The target is phage tail assembly chaperone G from Planococcus, possibly a single domain of it.

Target sequence: MRKLVIRIYTEGKIKKFTAPRFVSWDTFNKTMVMQKEFDSDAPNEVVLPKCYPLVCSIFGHQFTVEQLEQGYDIKEILIKTSEALNYVISTADLSNRGEVVPFEGRRKRSSKTYINRG

Starting nanobody, numbered sequentially along the chain: QVQLVESGGGLVQAGGSLRLSCAASRRDPTQIARAWFRQAPGKEREFVAKILWVFGLTTYGDSVKGRFTISRDKGKNTVYLQMDSLKPEDTAVYYCAAGRSYYELDDPDAASYWGQGTQVTVSS

Predicted structure:
């Protein structure tokens, strides 16, 4: 399972946060509700404000919505929300009935193309 | 298993247009991005365009900016490539891909799934 990381500009510097390895029922439920809306034709203007509380919940409330709103690039939140949804779904995949979860971690990483991903 | 199936390739004259489609057999929410790549004979696979599935954010390769448009239809689980102002240099097999990372999906090694490809031939 890959780590989910975010970097937020707060208190005059970049702070790094890592999402918890466990996913609470509350976070999972919020994610599933949100995924249905994300799969709809709802405009980004309707969906964007909902990304912030969801990301905060997935990261275990290590930072506030206000900190995320003020310290994270608006373009980057769309990508980070998509990554966070993937993280919750992958972490909570208990539907594999004794099967080995597909091995996801052997892809080459490109470290030289990092744009502030959080 | 997710299967990606491209269609819409063919022969077209320079200056013409073509629209490619790539349908996925099922929704895999771990694949947050879709992309088009192309491969001309004797060359490496080249990034063409990518799209962030949920939000529609797009990125284009330099050689196609302003001429090609990637889009998607969530309800049909399909990604499109509208190719306008086609040049003989655009002749290639076009491949659809899906990946777990939007940032990395301009690298073919980052793709989780590939389609079989569709031939596009642009005559002068």
């Amino acid at each position: 399972m890959r780590k989910l990381v975010i970097r937020i500009y707060t208190e005059g510097k970049i702070k790094k946060f890592t999402a918890p390895r466990f996913v609470s029922w509350d976070t999972f439920n919020k994610t599933m509700v949100m995924q249905k809306e994300f799969d709809s034709d709802a405009p980004n203007e309707v969906v964007l404000p909902k990304c912030y509380p969801l990301v905060c919940s997935i990261f275990g409330h290590q930072f506030t919505v206000e900190q995320l709103e003020q310290g994270y690039d608006i373009k980057e939140i769309l990508i980070k929300t998509s990554e966070a949804l993937n993280y919750v779904i992958s972490t909570a995949d208990l539907s594999n009935r004794g099967e080995v979860v597909p091995f996801e971690g052997r892809r080459k990483r490109s470290s030289k193309t990092y744009i502030n991903r959080g | 298993q997710v299967q990606l199936v491209e269609s819409g390739g063919g022969l077209v004259q320079a200056g013409g247009s073509l629209r490619l489609s790539c349908a996925a057999s099922r929704r895999d929410p771990t694949q947050i991005a879709r992309a088009w790549f192309r491969q001309a004979p004797g060359k490496e696979r080249e990034f063409v365009a990518k799209i962030l599935w949920v939000f529609g954010l797009t990125t284009y390769g330099d050689s196609v900016k302003g001429r090609f448009t990637i889009s998607r239809d969530k309800g049909k689980n399909t990604v499109y490539l509208q190719m306008d102002s086609l040049k003989p240099e655009d002749t290639a097999v076009y491949y659809c891909a899906a990946g777990r990372s939007y940032y990395e999906l301009d690298d073919p090694d980052a793709a989780s799934y590939w389609g079989q490809g569709t031939q596009v031939t642009v005559s002068s």

Every structure and outcome here is a computed prediction, and none reflects a measured affinity.

Q: With the starting nanobody as the reference, what does L52I in CDR2 do?

A: It scores far below the reference and is dropped. Binder Leu52 rests against target Leu78 and Ile79, whereas the isoleucine variant cannot be placed reliably. Both side chains are hydrophobic, but isoleucine branches closer to the backbone, so shape probably matters at this helical patch.

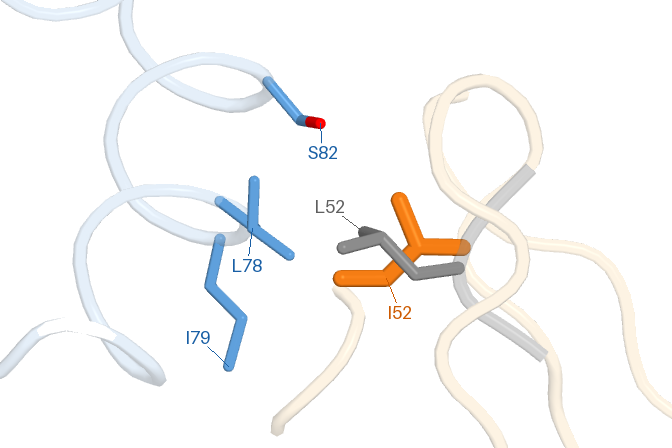
L52I near target Leu78, Ile79 and Ser82, with the old side chain gray, the new one orange and target residues blue. These views use one predicted model apiece and draw its polar contacts as dashes; a bond that most other predictions lack is treated as absent in the text.

Q: How does D109G in CDR3 fare?

A: It scores about level with the reference and is not kept. The modelled binding position moves, but neither aspartate nor glycine holds a consistent contact with the target, suggesting that this charge contributes little.

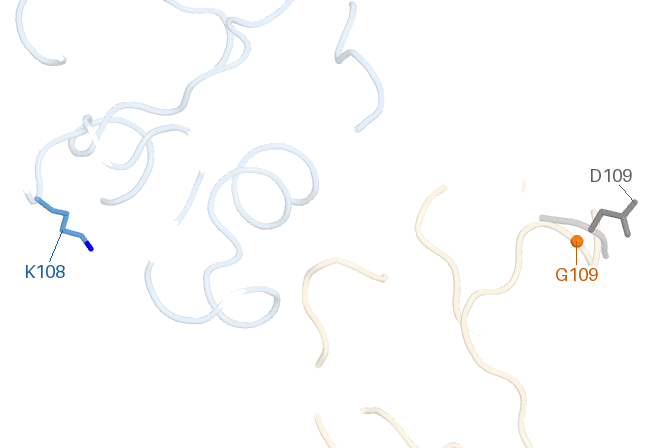
D109G beside target Lys108.

Q: What follows from I32Y in CDR1?

A: The mutation is computed to be unfavorable and is discarded. Binder Ile32 lies against target Ser82, Glu83 and Asn86, along one helix. With tyrosine, no dependable arrangement emerges, perhaps because the ring is too bulky for that space.

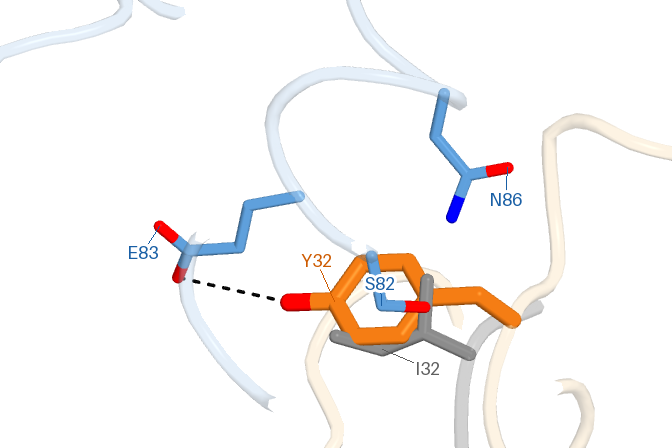
I32Y with target Ser82, Glu83 and Asn86.

Q: What about P29L, also in CDR1?

A: This variant scores above the reference and replaces it. Binder Pro29 touches target Ile89; leucine keeps that contact and also reaches target Gln35 as the nanobody repositions. The longer nonpolar side chain seems to bridge these helical sites, and removing proline may also let the loop adjust.

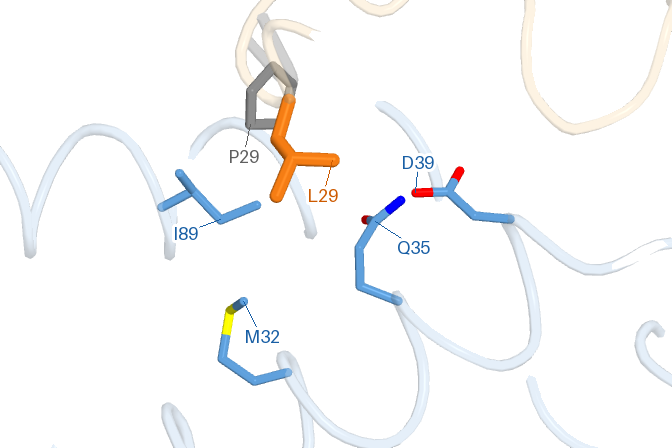
P29L among target Met32, Gln35, Asp39 and Ile89.

Q: How does the neighboring mutation T30N compare?

A: It is computed to be strongly unfavorable, so threonine stays. Binder Thr30 has a backbone hydrogen bond with target Asn86, while asparagine makes no lasting contact. The nanobody moves, and binder Arg100 also loses its backbone hydrogen bond with that target residue. Threonine's branched side chain may help hold the loop in a suitable shape.

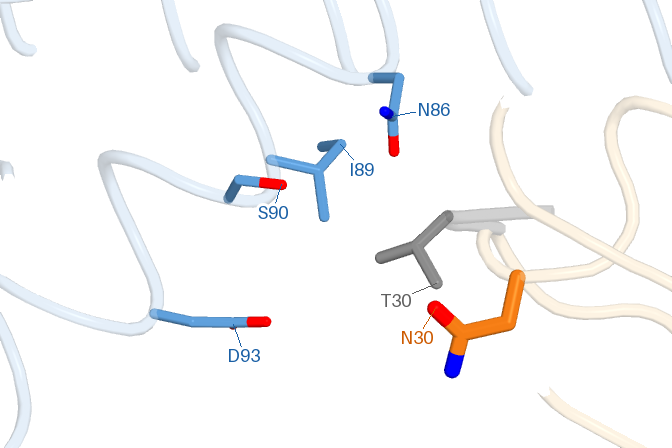
T30N near target Asn86, Ile89, Ser90 and Asp93.

Q: What happens with R27L+F55A, in CDR1 and CDR2?

A: The pair scores far below the reference and is set aside. Binder Arg27 forms a salt bridge with target Asp39. Binder Phe55 nestles among target Phe38, Asn44, Val47, Cys51, Leu78 and Thr81, and has a backbone hydrogen bond with Asn44. The double mutant has no reliable placement. Losing either the charge or the ring could be costly, and this round cannot separate them.

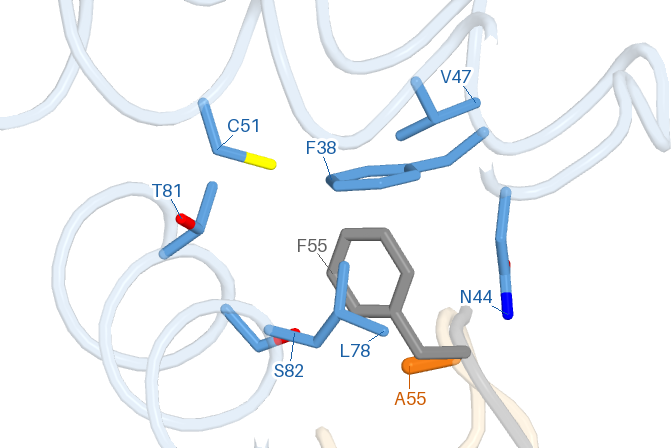
F55A amid target Phe38, Asn44, Val47, Cys51, Leu78, Thr81 and Ser82.

Q: What does R27E do on its own?

A: It scores below the reference and is not adopted. The salt bridge with target Asp39 disappears, and glutamate finds no steady partner, plausibly because like charges repel. As the binder shifts, the backbone hydrogen bonds of its Phe55 with target Asn44 and its Arg100 with target Asn86 also go.

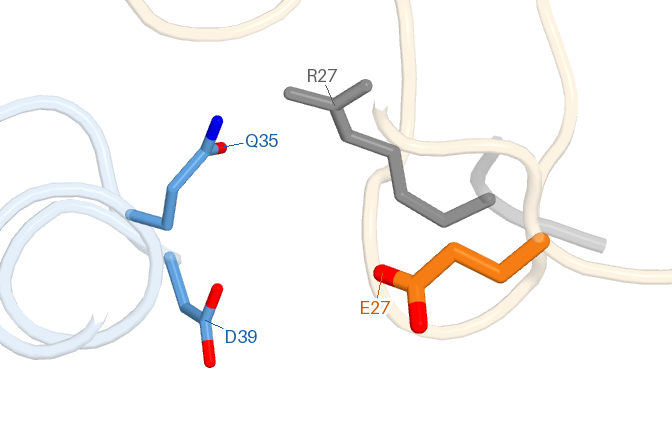
R27E facing target Gln35 and Asp39.

Q: How does V54S+R100N, in CDR2 and CDR3, turn out?

A: The combination is computed to be favorable and becomes the reference. Binder Val54 leans on target Phe38, whereas serine only grazes Gln35, Phe38, Asp39 and Asn44. Binder Arg100 hydrogen-bonds with target Asn86 and Ser90, whereas asparagine just brushes Asn86. The complex rearranges, and binder Thr30 loses its backbone hydrogen bond.

These lighter contacts do not explain the gain. In the starting model, binder Arg100 sits near target Arg2 and Arg107, so relief of charge repulsion is possible, but neither mutation can be credited alone.

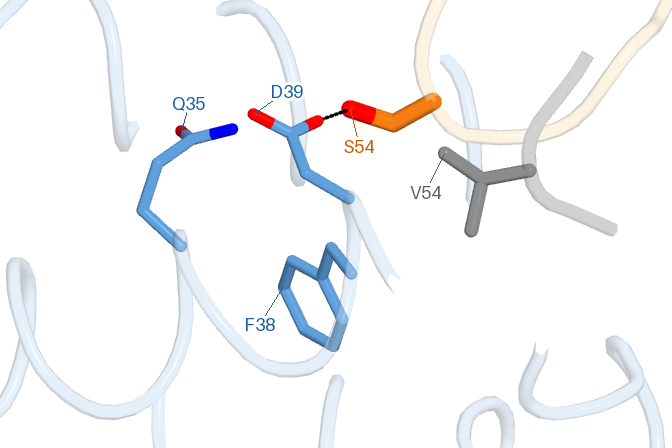
V54S near target Gln35, Phe38 and Asp39.

Q: What does I32Y do in this new background?

A: It scores far below the reference and is again left out. Isoleucine here contacts target Ser82 and Glu83, and tyrosine adds Asn86. However, the binder is displaced: its Phe55 leaves target Thr81, and its framework Lys74 no longer lies against target Asp39. The ring apparently gains local contact at the expense of the wider fit.

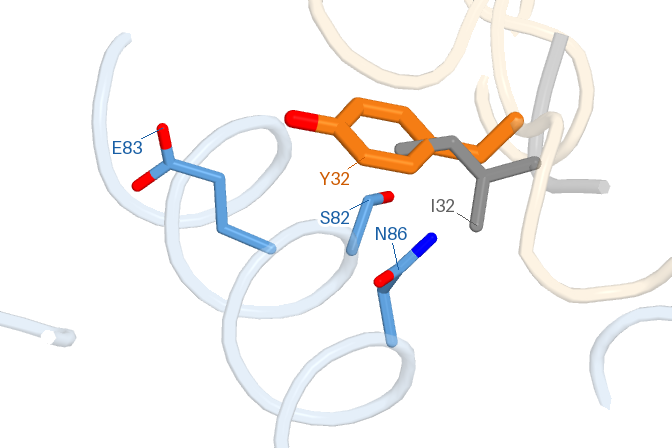
I32Y alongside target Ser82, Glu83 and Asn86.

Q: What is the effect of L57W in CDR2?

A: The computed effect is strongly unfavorable, and leucine remains. Binder Leu57 sits against target Leu78 and Ile79, but the tryptophan variant yields no trustworthy arrangement. Its large, rigid ring system may crowd a patch that binder Leu52 also uses.

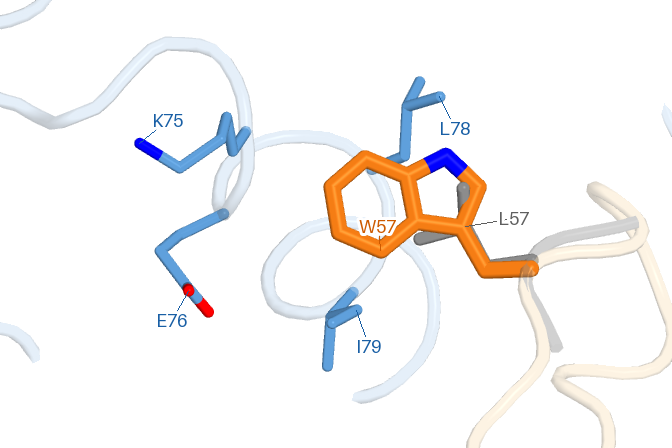
L57W by target Lys75, Glu76, Leu78 and Ile79.

Q: How does Y113V in CDR3 compare?

A: The score is essentially unchanged, and the reference stands. Binder Tyr113 only skims target Val101, and valine has no persistent contact in the shifted model. The ring therefore seems peripheral to the interface.

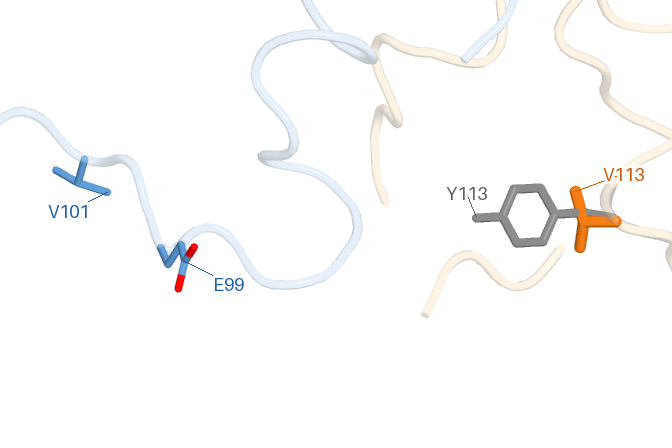
Y113V near target Glu99 and Val101.

Q: And S112D, next door in CDR3?

A: It is computed to be roughly neutral and is not carried forward. Neither serine nor aspartate engages the target consistently. A change in placement brings binder Thr30 against target Ser90, with no clear benefit.

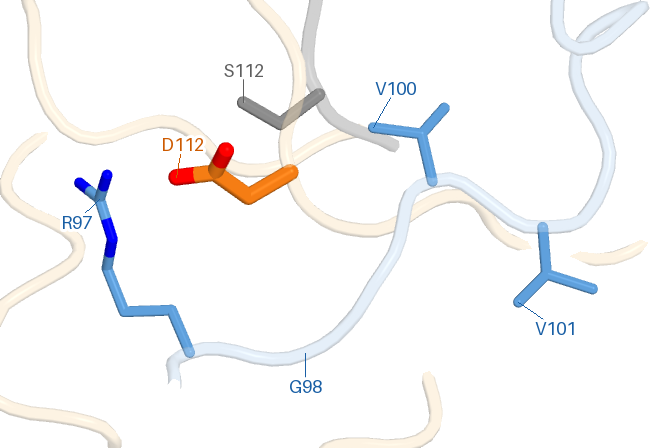
S112D with target Arg97, Gly98, Val100 and Val101.

Q: What comes of L29R in CDR1?

A: Arginine scores below leucine, which is retained. It keeps the contact with target Gln35 but gives up Ile89. The binder also moves, losing contact between its Leu57 and target Leu78, and between its Lys74 and target Asp39. A charged side chain is probably a poorer partner for the nonpolar Ile89, which both proline and leucine touch.

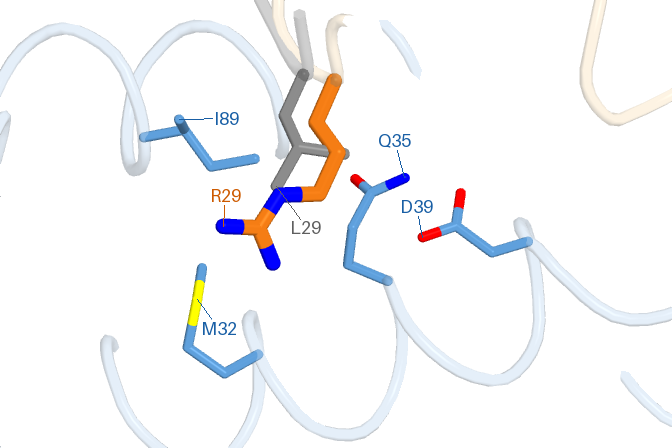
L29R among target Met32, Gln35, Asp39 and Ile89.

Q: How does S54L in CDR2 fare?

A: The mutation is computed to be favorable, and this variant takes over as the reference. Where serine makes only glancing contacts, leucine settles against target Phe38 and Asp39 as the binder adjusts. It likely covers the aromatic ring more fully. This suggests that the earlier pair may have gained despite serine, although leucine and valine are never compared directly.

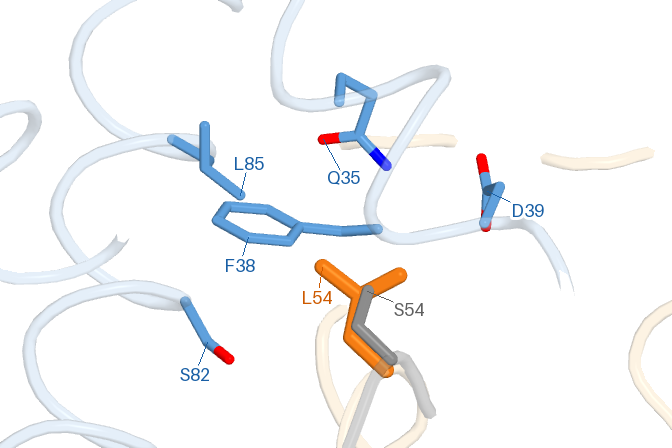
S54L with target Gln35, Phe38, Asp39, Ser82 and Leu85.

Q: What does I32A in CDR1 do?

A: It scores below the reference and is not kept. Binder Ile32 spans target Ser82, Glu83 and Asn86, while alanine reaches only Ser82. The repositioned binder brings its Thr30 to target Ser90 and its Leu54 to target Gln35, without making up the difference. Together with the tyrosine rounds, this points to a site suited to a medium-sized side chain.

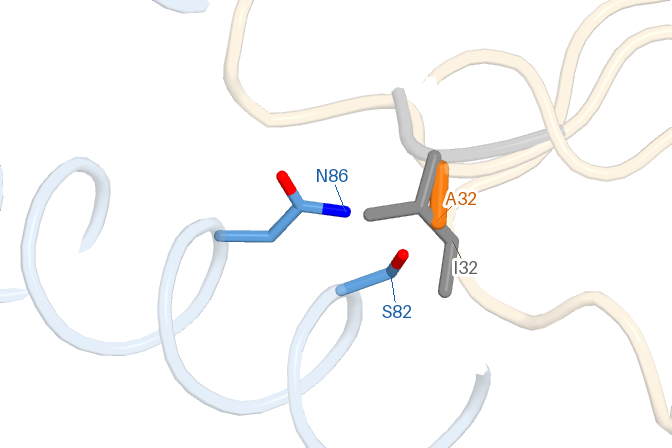
I32A near target Ser82 and Asn86, with the old binder overlaid on the new pose.

The best design overall carries P29L+V54L+R100N relative to the start. It scores far above the starting nanobody, and its interface is predicted with confidence.

Final sequence: QVQLVESGGGLVQAGGSLRLSCAASRRDLTQIARAWFRQAPGKEREFVAKILWLFGLTTYGDSVKGRFTISRDKGKNTVYLQMDSLKPEDTAVYYCAAGNSYYELDDPDAASYWGQGTQVTVSS

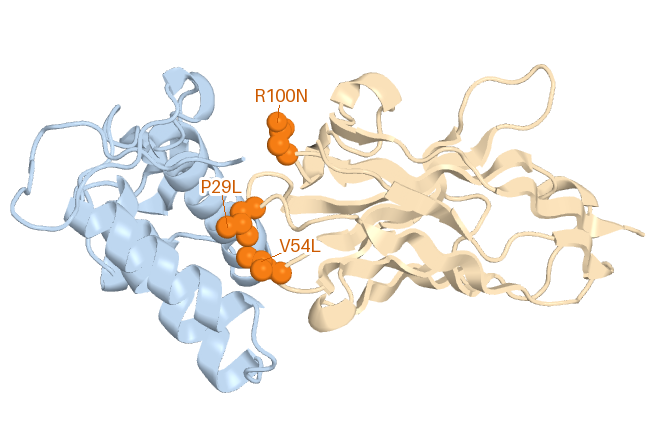
The whole final complex, with the target pale blue, the binder pale orange and the side chains that differ from the start as orange spheres.

For this target, the predictions favor closely fitted hydrophobic side chains against its helices. In CDR2, binder Leu52 and Leu57 cover the patch at target Leu78 and Ile79, Leu54 meets target Phe38, and the ring of Phe55 sits among target Phe38, Val47, Leu78 and Thr81. In CDR1, leucine at 29 links target Gln35 and Ile89, and isoleucine at 32 fits against target Ser82, Glu83 and Asn86.

Polar contacts complete the modelled interface. Binder Arg27 supplies a positive charge for target Asp39, and binder Lys74 hydrogen-bonds to the backbone of target Phe38 and Ser40. Binder Tyr102 and Tyr103 flank target Ile79, with Tyr103 also hydrogen-bonding to target Glu76. Lys74 and these tyrosines are never mutated, so their role is inferred from structure, and Asn100 is supported only as part of a pair.

The predictions argue against glutamate at binder position 27, arginine at 29, asparagine at 30, tyrosine or alanine at 32, isoleucine at 52 and tryptophan at 57. The mutations tried at 109, 112 and 113, which have little or no target contact, make no appreciable computed difference.